# Designing a nanobody against a Flavobacterium response regulator

How can a binder grip a surface made largely of charged and polar groups? The site on this response regulator, from an unclassified Flavobacterium, comprised a strand, neighbouring helices and a loop, scattered with glutamates and offering little hydrophobic surface. Polar groups are already well served by water, so a binder must replace the interactions it displaces. All structures and binding effects described here came from computation rather than measurement.

Target sequence, possibly one domain of the protein: MTQTQTNPRNIFLVDDDAEDRELFSEALSQVDESARLTEISSCFTLMETLDNPEIPKPDIIFLDMDMPKFSGLECLKKLKASNKIQNLKIVVLSTYSHPQYVDEAYKNGASCYYVKPSRFPKLKEVISDALQGNWKKRIKNKRNFVVNYSGS

Starting nanobody: QVQLQESGGGLVQAGGSLRLSCAASGRTSILNTMGWFRQAPGKEREFVAAIVLNSDYTNYADSVKGRFTISRDNAKNTVYLQMNSLKPEDTAVYYCAASRVIVFGGDFDYWGQGTQVTVSS

Numbering runs sequentially along each chain and follows no antibody scheme. At the start, the binder's CDR1 met the target's E22 and T38, CDR2 lay against the loop around I55, and CDR3 stretched from E22 across the strand at E39 to the helix bearing T45.

## 1. I30R

Substituting I30R in CDR1 was predicted to weaken binding. The isoleucine had made no steady contact, whereas arginine formed a salt bridge with the target's E22 and a hydrogen bond to S25. Meanwhile, the binder's R100 stopped packing on the target's E39. The new polar contacts may not have repaid that loss, and the starting design remained the running best.

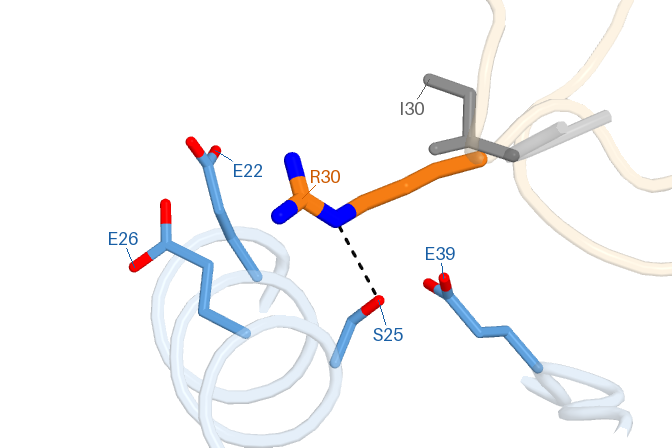
I30R near the target's E22, S25, E26 and E39, with the old side chain gray, the new one orange and target residues blue. Dashes in these pictures mark polar contacts in a single prediction; the description keeps to bonds found in a majority of the models.

## 2. F104L

F104L in CDR3 was predicted to diminish binding sharply. Phenylalanine had packed against the target's T45, E48, T49 and I55, but with leucine no reliable bound arrangement emerged. A smaller hydrophobic side chain probably could not span this patch as the flat ring did.

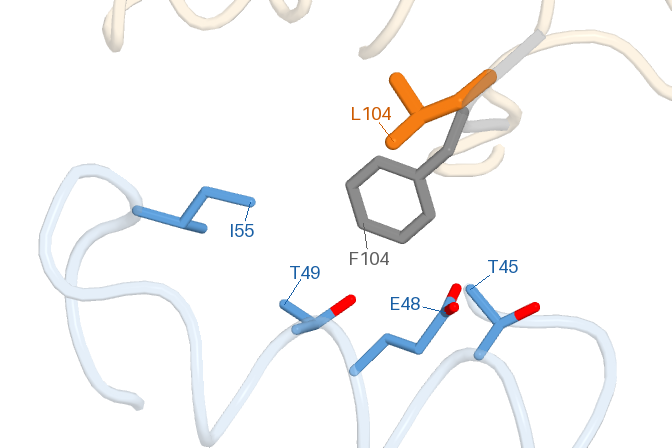
F104L beside the target's T45, E48, T49 and I55.

## 3. I30R and V52F

Together, I30R and V52F were predicted to strengthen binding. Neither original residue had touched the target steadily. In CDR2, F52 now packed on the target's I55, while R30 lay against E22 and S25 and formed a salt bridge with E39, despite the like charge of nearby R21.

The binder's N32 and N54 gained hydrogen bonds to the target strand, while its S55 left I55, D56 lost a backbone bond to E54, and R100 lost its salt bridge with E22. Since I30R alone had been unfavorable, F52 plausibly mattered, though it was never tested separately. Both substitutions entered the running best.

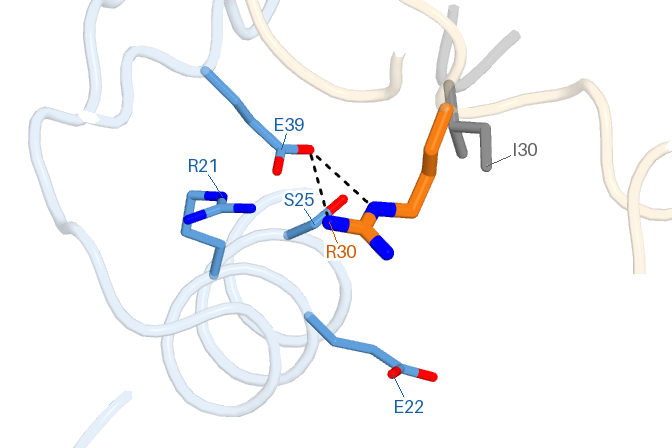
I30R among the target's R21, E22, S25 and E39.

## 4. N32L

The predicted effect of N32L in CDR1 was strongly negative. Leucine preserved packing on the target's T38, but could not reproduce asparagine's hydrogen bond to the E39 backbone. This suggested that the position needed a polar partner for the strand, and a restored salt bridge from the binder's R100 to E22 did not compensate.

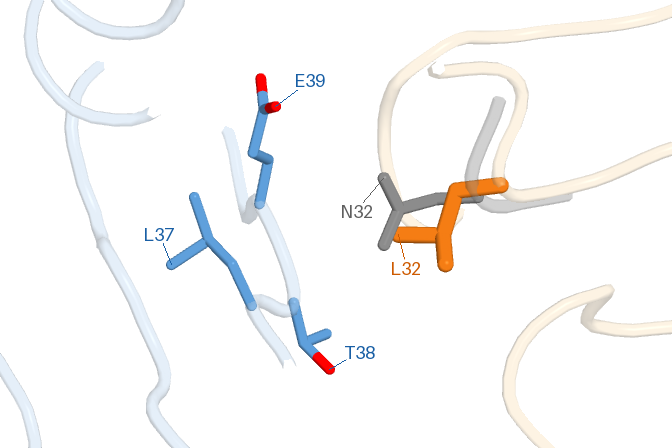
N32L next to the target's L37, T38 and E39.

## 5. I102V

I102V in CDR3 was predicted to be neutral. Valine gave up contact with the target's T38 but still packed on I40 and T45 and kept the backbone-to-backbone hydrogen bond with E39. The binder's R30 also stopped packing on E22. These small losses appeared tolerable, and the running best retained isoleucine.

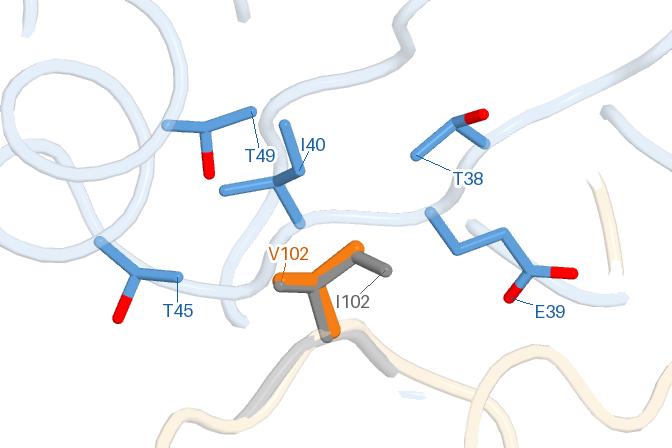
I102V with the target's T38, E39, I40, T45 and T49.

## 6. S55D and Y57E

The CDR2 variant combining S55D and Y57E was expected to be a far weaker binder. Serine had rested on the target's P56, and tyrosine had hydrogen-bonded to N52 while packing on N52, E54 and I55. The variant could not be placed on the target with confidence. Two new negative charges near the target's E54, and the loss of a ring, were plausible causes, but neither substitution could be blamed individually.

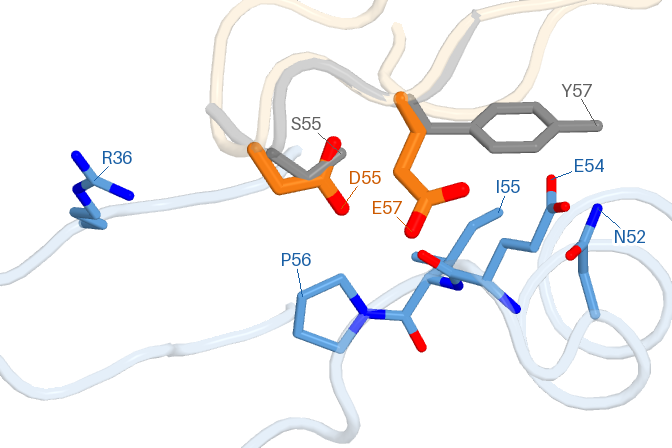
S55D and Y57E, laid onto the earlier design's pose, near the target's R36, N52, E54, I55 and P56.

## 7. Y57I

Y57I was predicted to be highly deleterious. Isoleucine still packed on the target's E54 and I55 but no longer reached N52, perhaps because it was too short. The binder's R30 lost its contacts with E22 and E39, and N32 its bond to the E39 backbone, although R100 regained its salt bridge with E22.

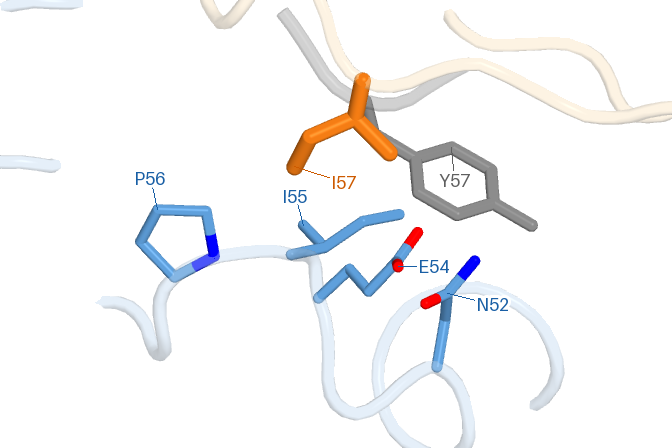
Y57I against the target's N52, E54, I55 and P56.

## 8. S55G

A large predicted weakening of binding followed S55G. Serine had touched the target's P56, whereas glycine made no steady contact. The binder also lost hydrogen bonds from N32 and N54 to the target strand and the packing of I102 on T45, while R100 again paired with E22. Such scattered changes suggested that glycine's flexibility unsettled CDR2 and the binder's fit.

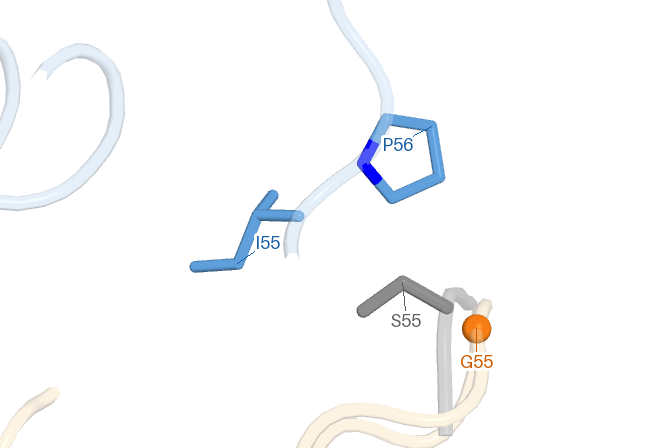
S55G near the target's I55 and P56.

## 9. F104R

For F104R, the predicted effect was severely negative. The ring's contacts with the target's T45, E48, T49 and I55 gave way to no dependable binding arrangement. Arginine might in principle have paired with E48, but this patch seemed to require broad nonpolar coverage more than a complementary charge.

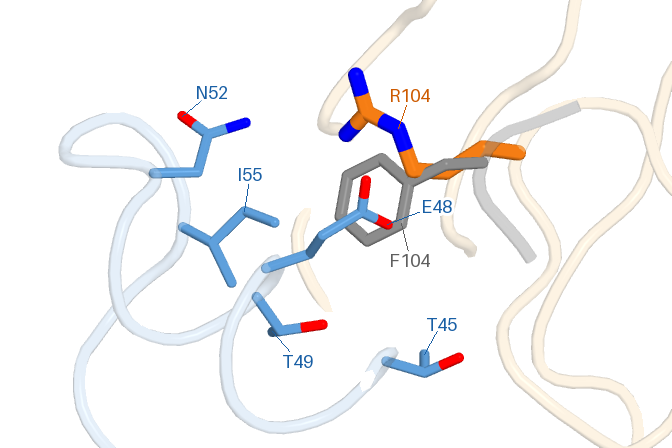
F104R facing the target's T45, E48, T49, N52 and I55.

## 10. N32Q

N32Q was predicted to boost binding. Asparagine had packed on the target's T38 and bonded to the E39 backbone. Glutamine did both, adding a hydrogen bond to the L37 backbone and packing on E39. One extra methylene apparently let the amide engage the strand at two points, and Q32 joined the running best.

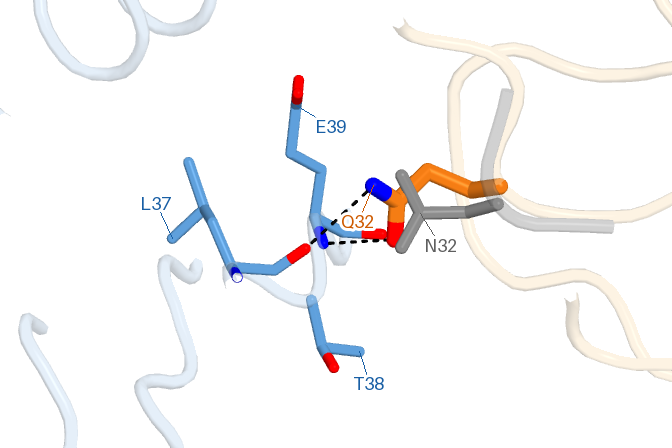
N32Q along the target's L37, T38 and E39.

## 11. Q32S

The Q32S variant was expected to be a much weaker binder. Serine kept the hydrogen bond to the target's E39 backbone but lost the bond to L37 and the packing on T38 and E39. The binder's R30 shifted from R21, E22 and E39 to a salt bridge with E26, and R100 paired with E22. Polarity without sufficient reach seemed inadequate at position 32.

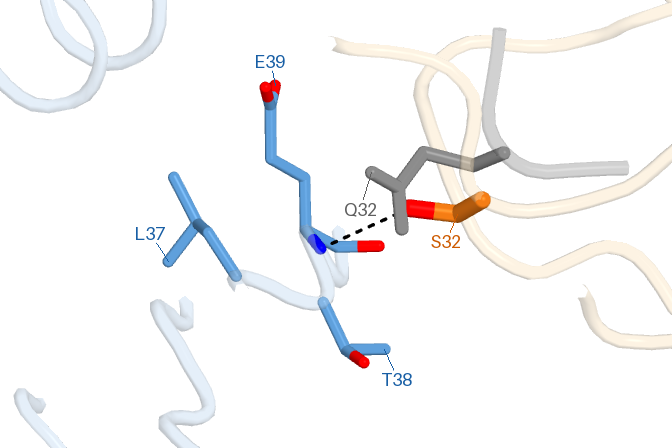
Q32S beside the target's L37, T38 and E39.

## 12. I102Q

I102Q was predicted to leave binding essentially unchanged. Glutamine preserved the contact with the target's T38 and the backbone bond with E39, trading packing on I40 and T45 for a hydrogen bond to T49. The exchange appeared roughly even, and isoleucine stayed.

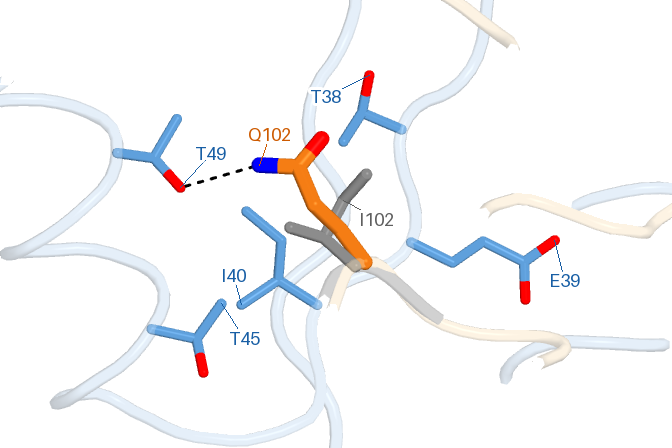
I102Q among the target's T38, E39, I40, T45 and T49.

## 13. Y57I

Tested with Q32 now present, Y57I was again predicted to diminish binding greatly. It kept contact with the target's E54 and I55 and lost N52, while the binder's S55 and I102 lost their packing on P56 and I40, respectively. The distant losses differed between the two backgrounds, making the missing N52 contact the more consistent explanation.

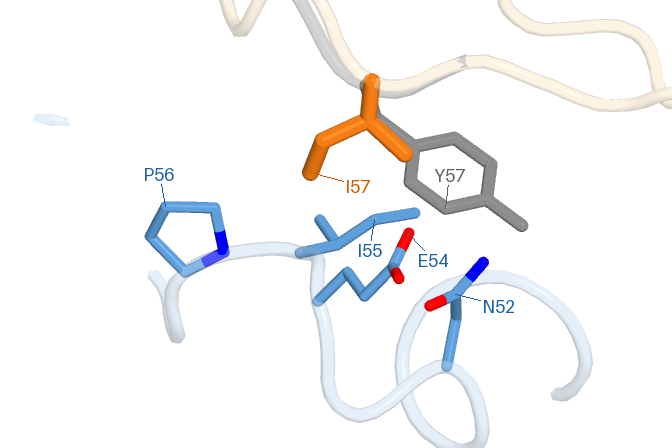
Y57I near the target's N52, E54, I55 and P56.

## 14. R100M and I102N

Combining R100M and I102N in CDR3 was predicted to be markedly deleterious. Methionine, like arginine, only grazed the target's E39. Asparagine retained the backbone bond with E39 but lost all packing on T38, I40 and T45. Either that loss or the removal of a positive charge near an acidic surface could have been responsible.

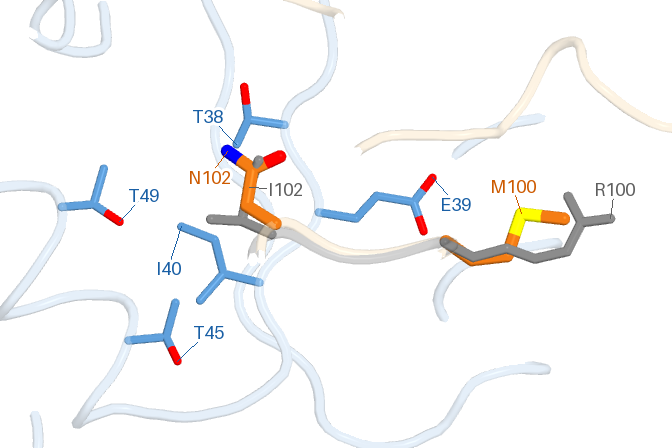
R100M and I102N with the target's T38, E39, I40, T45 and T49.

## 15. N54I

N54I in CDR2 was predicted to be beneficial. Isoleucine kept the backbone hydrogen bond to the target's R36 and the packing on it, while the bond to T38 disappeared, as did the contact of the binder's S55 with P56. The contacts did not explain the gain, though isoleucine may have better suited the aliphatic stem of R36. I54 was carried into the running best.

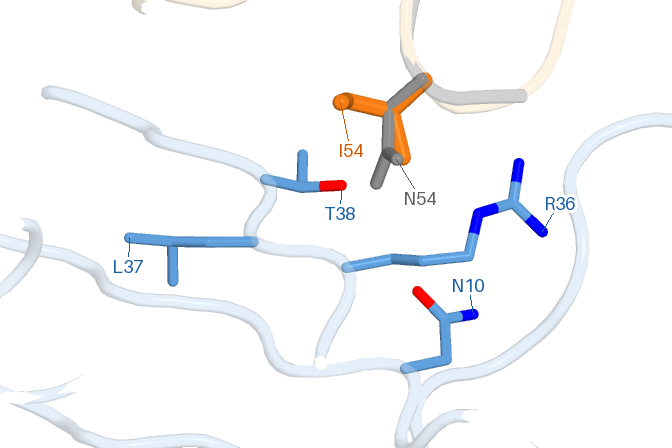
N54I near the target's N10, R36, L37 and T38.

## 16. Y57F

The predicted effect of Y57F was neutral. Phenylalanine lost the hydrogen bond to the target's N52 but preserved packing on N52, E54 and I55. Set beside Y57I, this implied that the ring's coverage mattered more than the hydroxyl. The running best kept tyrosine.

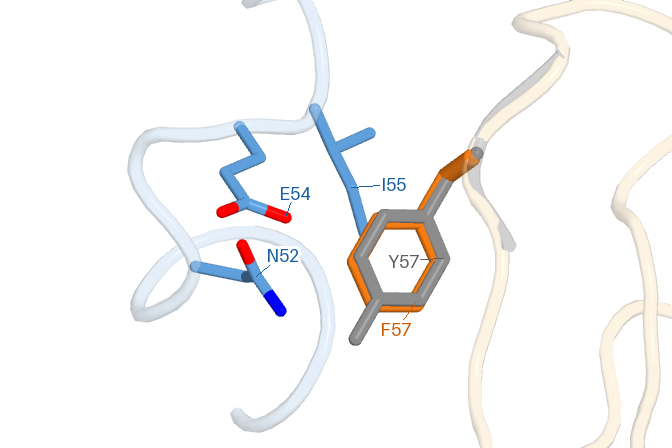
Y57F against the target's N52, E54 and I55.

## What this target wants from a binder

The best design overall was variant 15, carrying I30R, N32Q, V52F and N54I. Its interface was modelled with confidence, and it was expected to be a far stronger binder than the starting nanobody.

Final nanobody: QVQLQESGGGLVQAGGSLRLSCAASGRTSRLQTMGWFRQAPGKEREFVAAIFLISDYTNYADSVKGRFTISRDNAKNTVYLQMNSLKPEDTAVYYCAASRVIVFGGDFDYWGQGTQVTVSS

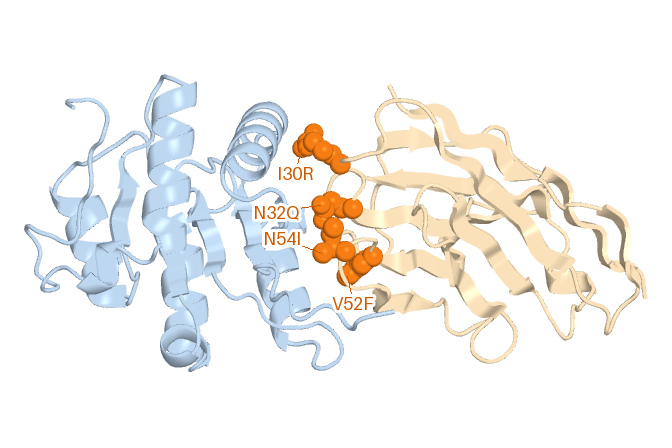
The final complex, with the target pale blue, the binder pale orange and side chains that differ from the start as orange spheres.

The predictions favored aromatic rings around the target's I55: the binder's F104, which also covered T45, E48 and T49, tyrosine or phenylalanine at 57, and F52, adopted together with R30. Along the target strand, they favored glutamine at binder position 32 for its two bonds to the backbone, and isoleucine at 54 against R36. Position 102 bonded to E39 through its own backbone and accepted isoleucine, valine or glutamine. The binder's R27 and R30 paired with the target's E22 and E39, respectively.

The predictions disfavored nonaromatic replacements at binder positions 57 and 104, leucine or serine at 32, glycine at 55, and the pairs S55D with Y57E and R100M with I102N. Extra salt bridges to the target's E22 repeatedly appeared in variants predicted to be weaker, so on this acidic surface, charge pairing seemed a poor replacement for close packing and hydrogen bonds to the strand.